Design review of an antibody Fv against a carboxymuconolactone decarboxylase family protein

The target is a carboxymuconolactone decarboxylase family protein from the Terrabacteria group.

Target sequence: MEFEFTREEMKQATPALAEYNQNVLWDEMWERPGLSKRDRSLITLAYVISVGRPGPIEFHIPFGLHNGLTKEEISEVITHMAFYAGFPAASNASIIAADVLGEE

Starting Fv, with heavy (H:) and light (L:) chains each numbered sequentially: VH: EVQLVESGGGLVKPGGSLRLSCAASGFTIDDSTMHWVRQAPGKGLEWVSSIALFGAGIYYADSVKGRFTISRDNSGNSLFLQMNSLRVEDTAVYYCAREASVYNGFDYNPTNFNWGQGTLVTVSS VL: QSVLTQTPSASGTPGQRVTISCSGSRSNIDIDFDYWFQQFPGAAPQLLIYRGTNRASGVPARFSGSKSDTSASLAISGLRSEDEAHYYCAAKLKRNEKLVFGGGTKVTVL

Here is the predicted structure of the unmutated complex.
């Protein structure tokens, strides 16, 4: 993965966290063979939707597409999570999805 | 070194079509949000269209919606703008632009913005 | 048209401080002021400021950016003749990739 996941400010303020973020989370955990990147995206989406943090939702929807999810499948994930994380959490994710998936 | 090289500009009559290309190097085009921005002679910058990183979303200015189509080819590391039903008011230099961001665990943060040299599109009878 | 408003021109003599402002329209509450660009005649724009306050690589320290919820400013201290150019602010509408530009400010060095 050639994508940069670590901000310069993060490297400066919390160098150990920046190292774990790049070298362990992205370069190691997301590369483990036991689950596909697609499956890891599904799990991560379920988590970030449940917690309701807009930034991670905004990132992991496009990243899910990169990892092989379809827009239809992302819609199904959000719908599914209404019945586990609650309707307000799913509605928040739905509004964010409308913005980040564009008008087409 | 990031480089963006636009091509495909030229003279076209109203109602005609033109396809712009932007060859990218020094980064993987899928990993950035890409924009088309135009500038009419003697005027300011006007955003035209964007394609989000990973192909997530496509966006158009109201003035071009239904007439222009943005696309990219990840294997060829290239961005395109298909322009149909061209009007005189579409006359401009068209720039390809790359917006770089970093995901920090809870949001995206911009880190850079790169411009191509531009390609001139003239729409005239 | 542009949701961002800039004054169309500003001027100063060499060594002066020039400040350019950029403000959002009342109809777009969630505007995130990210960028300032410099454009010389006949050339493509170049990045000066990102995230409202950070200088791009190679940009002299006499350029500084600041922002609030509704506006952004670019200051040029120690004005030089090579600073004569058009300057554009740009912002994103939050949660999408729609980019908006200000109308531009022509800076003239007297």
């Amino acid at each position: 993965m050639e994508f940069e996941f670590t901000r310069e400010e993060m490297k400066q303020a919390t160098p150990a966290l920046a190292e774990y973020n790049q070298n362990v989370l992205w370069d190691e955990m997301w590369e483990r063979p036991g689950l596909s990147k697609r499956d890891r995206s599904l799990i991560t989406l379920a988590y970030v939707i449940s917690v309701g943090r807009p930034g991670p939702i905004e990132f992991h929807i496009p990243f899910g597409l990169h990892n092989g999810l379809t827009k239809e499948e992302i819609s199904e994930v959000i719908t599914h999570m209404a019945f586990y994380a609650g309707f307000p959490a799913a509605s928040n994710a739905s509004i964010i999805a409308a913005d980040v998936l564009g008008e087409e | 070194e990031v480089q963006l090289v636009e091509s495909g500009g030229g003279l076209v009559k109203p109602g005609g079509s033109l396809r712009l290309s932007c060859a990218a190097s020094g980064f993987t085009i899928d990993d950035s949000t890409m924009h088309w921005v135009r500038q009419a002679p003697g005027k300011g910058l006007e955003w035209v269209s964007s394609i989000a990183l990973f192909g997530a979303g496509i966006y158009y200015a109201d003035s071009v919606k239904g007439r222009f189509t943005i696309s990219r080819d990840n294997s060829g590391n290239s961005l395109f703008l298909q322009m149909n039903s061209l009007r005189v008011e579409d006359t401009a230099v068209y720039y390809c632009a790359r917006e770089a961001s970093v995901y920090n665990g809870f949001d995206y943060n911009p880190t850079n913005f790169n411009w191509g040299q531009g390609t001139l599109v003239t729409v005239s009878s | 048209q542009s949701v961002l408003t800039q004054t169309p021109s500003a001027s100063g003599t060499p060594g002066q401080r020039v400040t350019i402002s950029c403000s959002g329209s009342r109809s777009n509450i969630d505007i995130d002021f990210d960028y300032w660009f410099q454009q010389f005649p006949g050339a493509a724009p170049q990045l000066l400021i990102y995230r409202g306050t950070n200088r791009a690589s190679g940009v002299p320290a006499r350029f500084s950016g600041s922002k609030s919820d509704t506006s952004a400013s670019l200051a040029i201290s120690g004005l030089r003749s090579e600073d004569e150019a058009h300057y554009y602010c740009a912002a994103k509408l939050k949660r999408n990739e729609k980019l908006v530009f200000g109308g531009g400010t022509k800076v003239t060095v007297l």

All structures and binding outcomes here are computational estimates, and none has been measured.

For H:S101K/H:N109G, the model predicts impaired binding to the target. The edits add a positive charge and remove a side chain in CDR-H3. Neither this design nor the starting one has a reliable pose, so contacts cannot explain the decline.

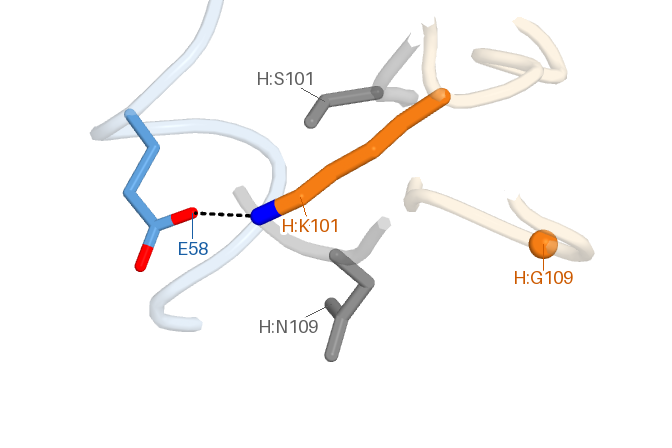
H:S101K/H:N109G near target Glu58, with the old binder laid onto the new pose, old side chains in gray, new ones in orange and target residues in blue. These views use one predicted model apiece and draw its polar contacts as dashes; the text goes by what most predictions agree on, which may be fewer bonds.

Variant H:Y103S shows a predicted loss in affinity. Trading an aromatic ring for a small polar group may remove useful packing surface, although the binding position remains uncertain.

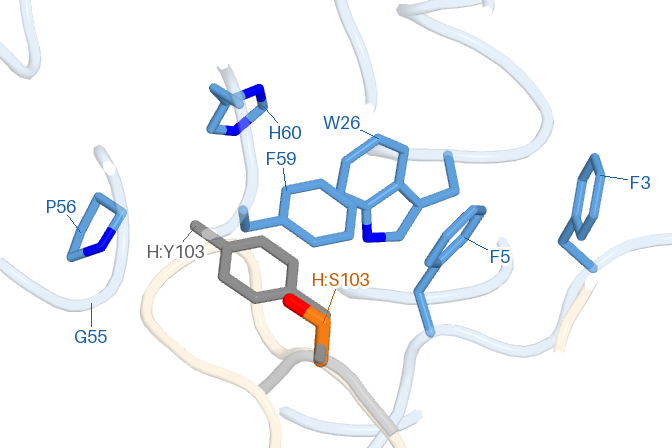
H:Y103S with target Phe3, Phe5, Trp26, Pro56, Phe59 and His60.

With H:F54T/H:N109D, the complex is expected to form less readily. CDR-H2 gives up a ring and CDR-H3 gains a negative charge, but there is still no settled pose from which to judge either edit.

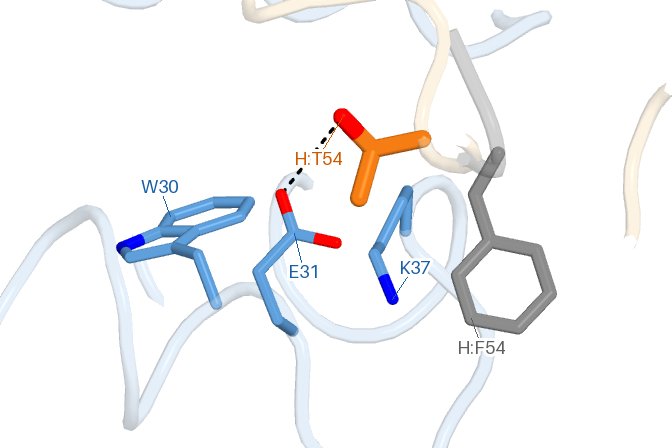
H:F54T near target Trp30, Glu31 and Lys37, with the old binder laid onto the new pose.

The model output for H:I58L/H:V102L/H:Y108D/L:R51G is weaker binding. These edits span CDR-H2, CDR-H3 and CDR-L2, and their effects cannot be separated. The pose is again unresolved, and the starting Fv remains the parent sequence.

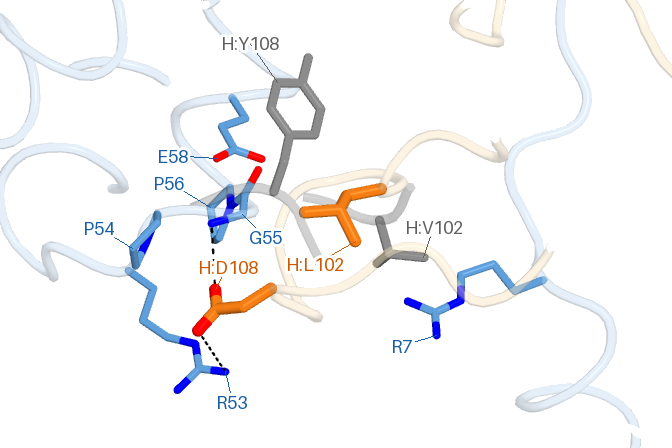
H:V102L/H:Y108D near target Arg7, Arg53, Pro56 and Glu58, with the old binder laid onto the new pose.

Variant H:D31A brings a computed gain in affinity. A defined pose appears, with H:Ala31 of CDR-H1 resting against target Phe3. A methyl group plausibly suits that ring better than a short, charged side chain does. This design becomes the parent sequence.

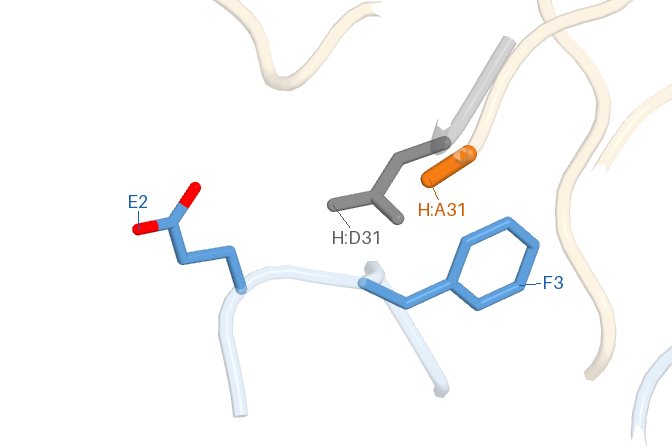
H:D31A with target Glu2 and Phe3.

If the binder takes H:N109H, its complex is predicted to form more readily. Old and new residues alike only graze target Arg7. The new contacts lie elsewhere: H:Tyr59 hydrogen-bonds to the backbone of target Val100, while H:Tyr103 packs against target Phe3 and makes a backbone hydrogen bond with that of Glu4. The histidine may act indirectly by settling CDR-H3, and it is carried forward.

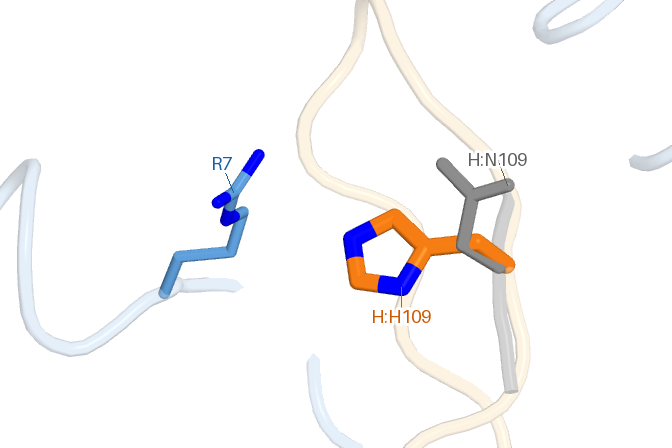
H:N109H beside target Arg7.

For H:F27W/H:L53N/H:G105V, the model predicts severely impaired binding, and the defined pose disappears. In the parent sequence, H:Phe27 makes no lasting target contact, H:Leu53 lies against target Phe3 and H:Gly105 brushes target Pro56. A polar group beside Phe3 or added bulk at the glycine could be responsible, but no edit is tested alone.

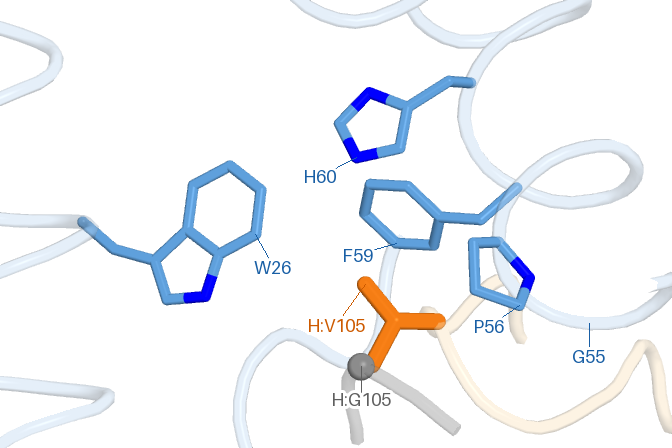
H:G105V with target Trp26, Gly55, Pro56, Phe59 and His60.

Variant H:A31E/H:F106Y has higher predicted affinity. Where alanine met only target Phe3, H:Glu31 lies along Met1 and Glu2 and hydrogen-bonds to the backbone of Glu2 and Phe3. Its extra length over aspartate may let the carboxylate reach those backbone groups. H:Tyr106 keeps the packing against target Arg53 and adds hydrogen bonds to it. H:Tyr103 also gains target Phe5, while H:Asp107 loses a salt bridge to target Arg7. Both edits enter the parent sequence, with the credit unresolved.

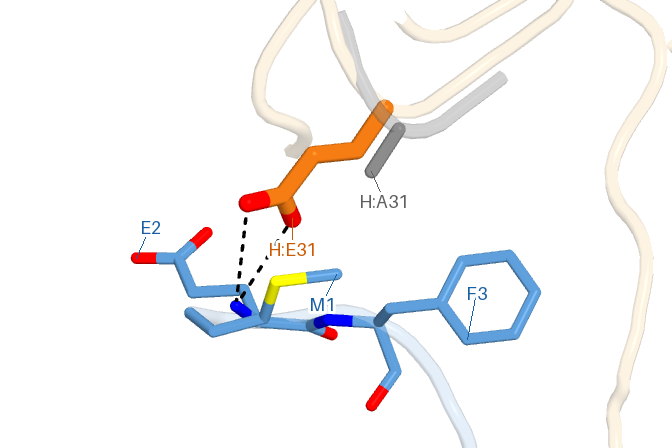
H:A31E with target Met1, Glu2 and Phe3.

With H:S101R/H:Y108L/H:T111Y, the complex is expected to form more readily. H:Arg101, like the serine, only skims target Phe3 and Glu4. H:Leu108 keeps the tyrosine's contacts with target Glu58 and Phe59 but gives up Phe3 and Gly55. H:Tyr111 packs against target Glu4, which threonine hardly reached, and H:Val102 gains target Phe5.

That new packing may outweigh the costs: H:Tyr106 loosens its hold on target Arg53, and H:Asp107 loses its salt bridge there and sits near the like-charged target Glu58. All three edits are kept.

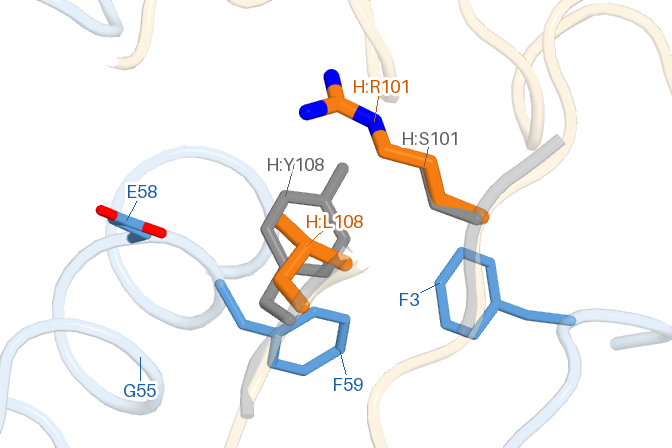
H:Y108L/H:S101R with target Phe3, Gly55, Glu58 and Phe59.

The model output for L:F33D is essentially unaltered binding. This CDR-L1 position has no persistent target contact with either side chain. H:Tyr60 gains packing on target Glu104 and H:Tyr106 on target Arg53, without clear benefit, and the parent sequence stays.

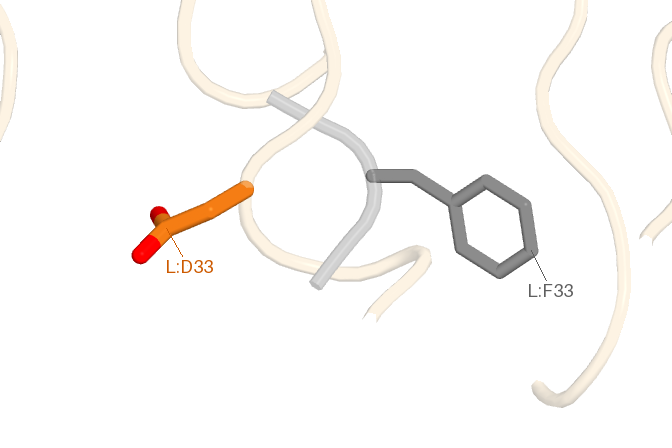
L:F33D, with no target residue close enough to be drawn.

Variant L:K94R shows little change in computed affinity. In CDR-L3, arginine forms a salt bridge with target Asp99, which lysine only approached. Exposed ion pairs often gain little over contact with water, which may apply here. The edit is not adopted in this design round.

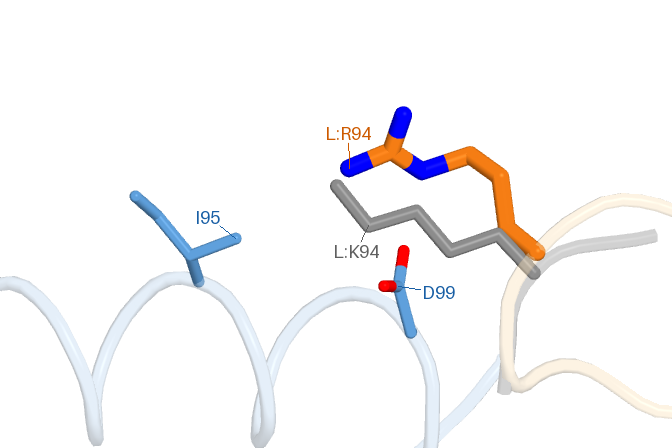
L:K94R with target Ile95 and Asp99.

If the binder undergoes H:D30T/H:Y59F/H:Y103R/H:G105K, its complex is predicted to form far less readily, and no reliable pose survives. In the parent sequence, H:Asp30 hydrogen-bonds to target His66, and H:Tyr59 to the backbone of target Asp99, Val100 and Gly102, bonds that phenylalanine has no hydroxyl to make. H:Tyr103 nestles among target Phe3, Phe5, Trp26, Pro56, Phe59 and His60, with H:Gly105 near Pro56. Putting positive charges into this largely aromatic site is a likely cause, though the edits cannot be ranked.

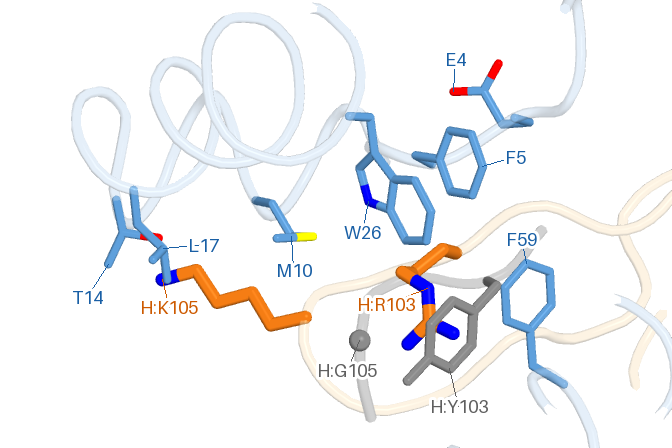
H:Y103R/H:G105K laid onto the earlier design's pose, with target Glu4, Phe5, Met10, Trp26 and Phe59.

For H:E31S, the model predicts about the same binding. Serine keeps a hydrogen bond to the backbone of target Glu2 but loses the one to Phe3 and the packing from Met1 to Phe3. Glutamate stays in the parent sequence, though its wider contacts appear dispensable.

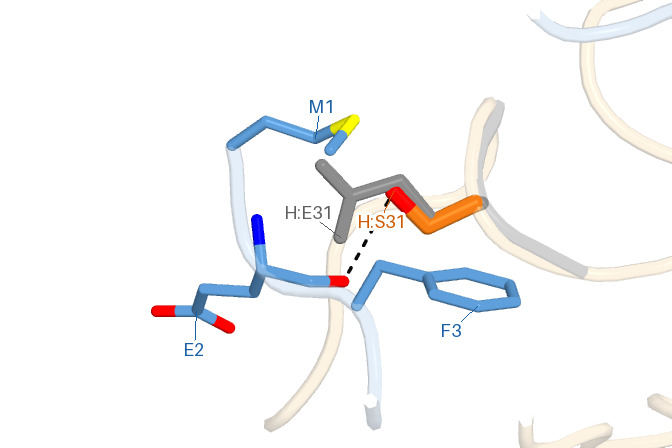
H:E31S with target Met1, Glu2 and Phe3.

Variant H:E31A/L:D30G leaves predicted affinity roughly unchanged. H:Ala31 loses the hydrogen bonds and only brushes target Glu2 and Phe3, while position L:30 has no stable target contact before or after. Meanwhile H:Tyr106 and H:Asp107 recover their contacts with target Arg53, and H:Asp107 moves clear of target Glu58, which may compensate. Neither edit is kept.

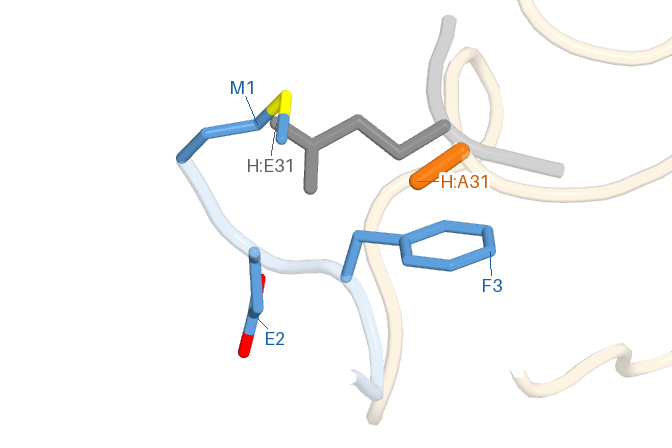
H:E31A with target Met1, Glu2 and Phe3.

With H:L53M/H:Y106W/L:F33D/L:K94R, the complex is expected to form more readily. The longer, flexible H:Met53 keeps target Phe3 and also reaches Pro62. H:Trp106 packs against target Arg53 and hydrogen-bonds to it through the backbone, where tyrosine made only glancing contact; a broad indole is a good partner for arginine. H:Asp107 regains its Arg53 salt bridge and leaves target Glu58, although L:Arg95 loses its packing and salt bridge with Glu58.

L:Asp33 still has no lasting target contact, and L:Arg94 merely grazes target Asp99. Since each light-chain edit was neutral alone, the heavy-chain pair is the likelier source of the gain. All four enter the parent sequence.

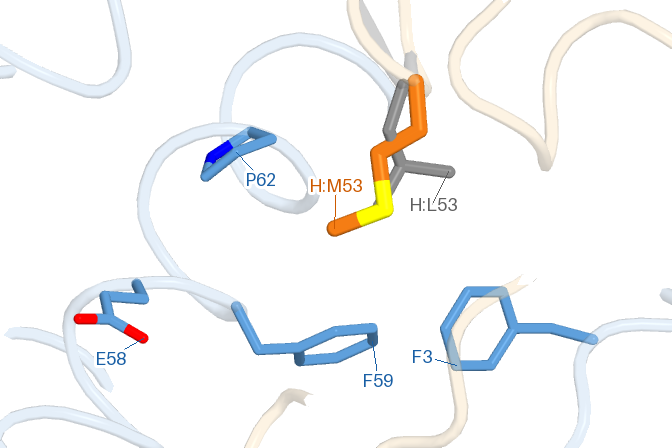
H:L53M with target Phe3, Glu58, Phe59 and Pro62.

The model output for H:R101L/L:R94L is impaired binding. H:Leu101 packs against target Phe3, which arginine only skimmed, and H:Met53 gains target Phe59, while L:Leu94 stays at the fringe of target Asp99. These contacts do not explain the loss. Removing positive charges near acidic target residues is one possibility, and both arginines are retained.

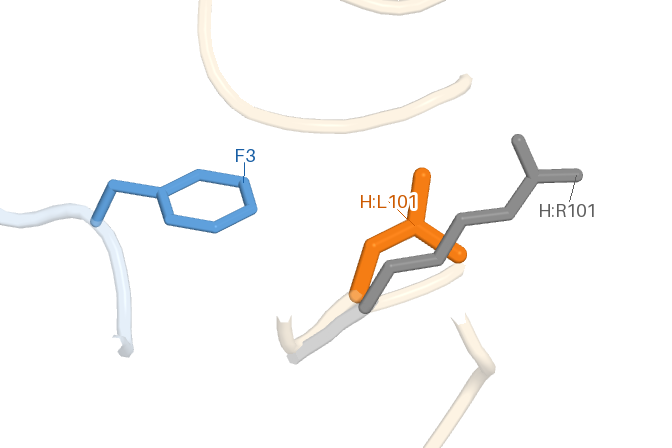
H:R101L beside target Phe3.

Variant H:E31I shows a large predicted loss in affinity. Isoleucine keeps target Phe3 but loses Met1, Glu2 and the backbone hydrogen bonds. H:Phe54 also loses target Met1, and L:Arg51 comes close to the like-charged target Arg7, despite added contacts from H:Met53 and H:Tyr59. Alanine was tolerated without those hydrogen bonds, so the bulky, branched side chain may instead displace the target's N-terminus. The edit is dropped.

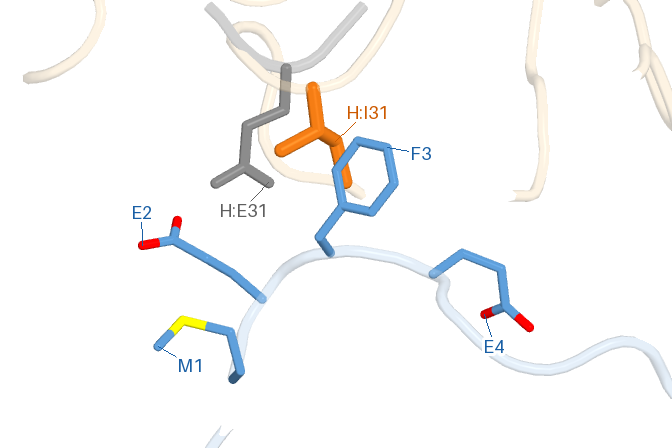
H:E31I with target Met1, Glu2, Phe3 and Glu4.

If the binder takes H:E31R/H:F54I, its complex is predicted to form much less readily, with no dependable pose. The edits replace the glutamate that hydrogen-bonds to the target's N-terminal backbone and the ring that spans target Met1, Phe59, Pro62, Phe63 and His66. Arginine cannot accept those bonds and isoleucine offers less surface, so either could contribute.

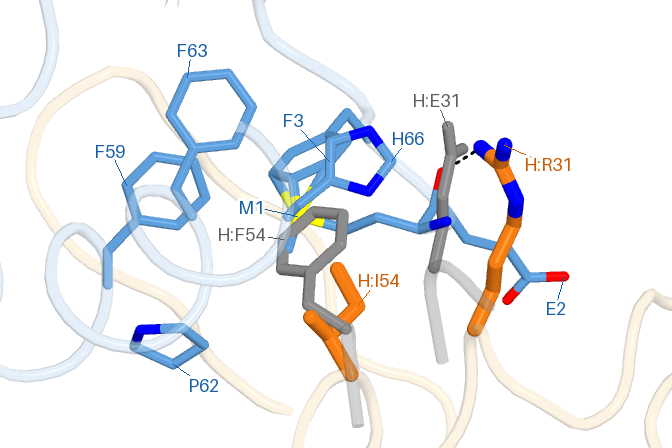
H:F54I/H:E31R with target Met1, Glu2, Phe3, Phe59, Pro62, Phe63 and His66.

The best design overall is the one produced by H:L53M/H:Y106W/L:F33D/L:K94R. Relative to the start, it carries H:D31E/H:L53M/H:S101R/H:F106W/H:Y108L/H:N109H/H:T111Y/L:F33D/L:K94R, and it has far stronger predicted binding and a confidently modelled interface.

Final sequence: VH: EVQLVESGGGLVKPGGSLRLSCAASGFTIDESTMHWVRQAPGKGLEWVSSIAMFGAGIYYADSVKGRFTISRDNSGNSLFLQMNSLRVEDTAVYYCAREARVYNGWDLHPYNFNWGQGTLVTVSS VL: QSVLTQTPSASGTPGQRVTISCSGSRSNIDIDDDYWFQQFPGAAPQLLIYRGTNRASGVPARFSGSKSDTSASLAISGLRSEDEAHYYCAAKLRRNEKLVFGGGTKVTVL

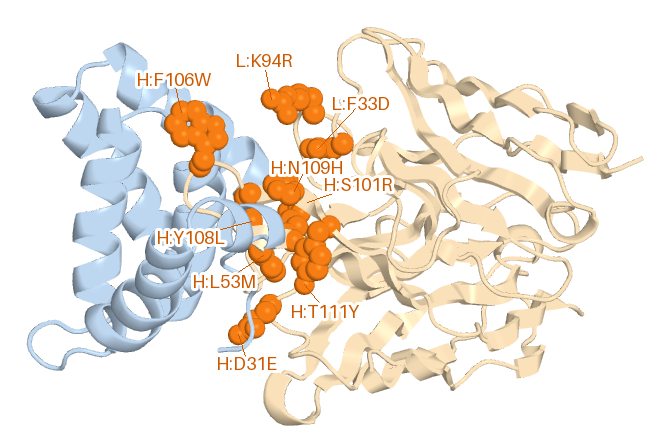
The whole final complex, with the target in pale blue, the binder in pale orange and side chains that differ from the start as orange spheres.

The predictions favor a binder whose heavy chain covers the target's N-terminal segment and the helical surface from Pro56 to His66. The core contacts come from aromatic rings, H:Tyr103 among target Phe3, Phe5, Trp26 and Phe59, and H:Phe54 against target Phe59, Pro62 and Phe63. Nonpolar side chains at H:53, H:102 and H:108 fill in around them. Target Arg53 is well served by H:Trp106 and H:Asp107, and target Glu4 by H:Tyr111. Hydrogen bonds line the edges, from H:Thr28 to target Glu2, H:Asp30 to target His66, H:Tyr59 to the target's C-terminal backbone and L:Tyr50 to target Arg7. Histidine is preferred to asparagine at H:109, despite little direct contact.

At H:31, the predictions favor glutamate or a small residue such as serine or alanine, and count against isoleucine and aspartate. Serine at H:103 is also unfavorable. On the weaker evidence of combined edits, avoid arginine at H:31 or H:103, asparagine at H:53, replacing the ring at H:54, enlarging H:Gly105, and swapping both H:Arg101 and L:Arg94 for leucine.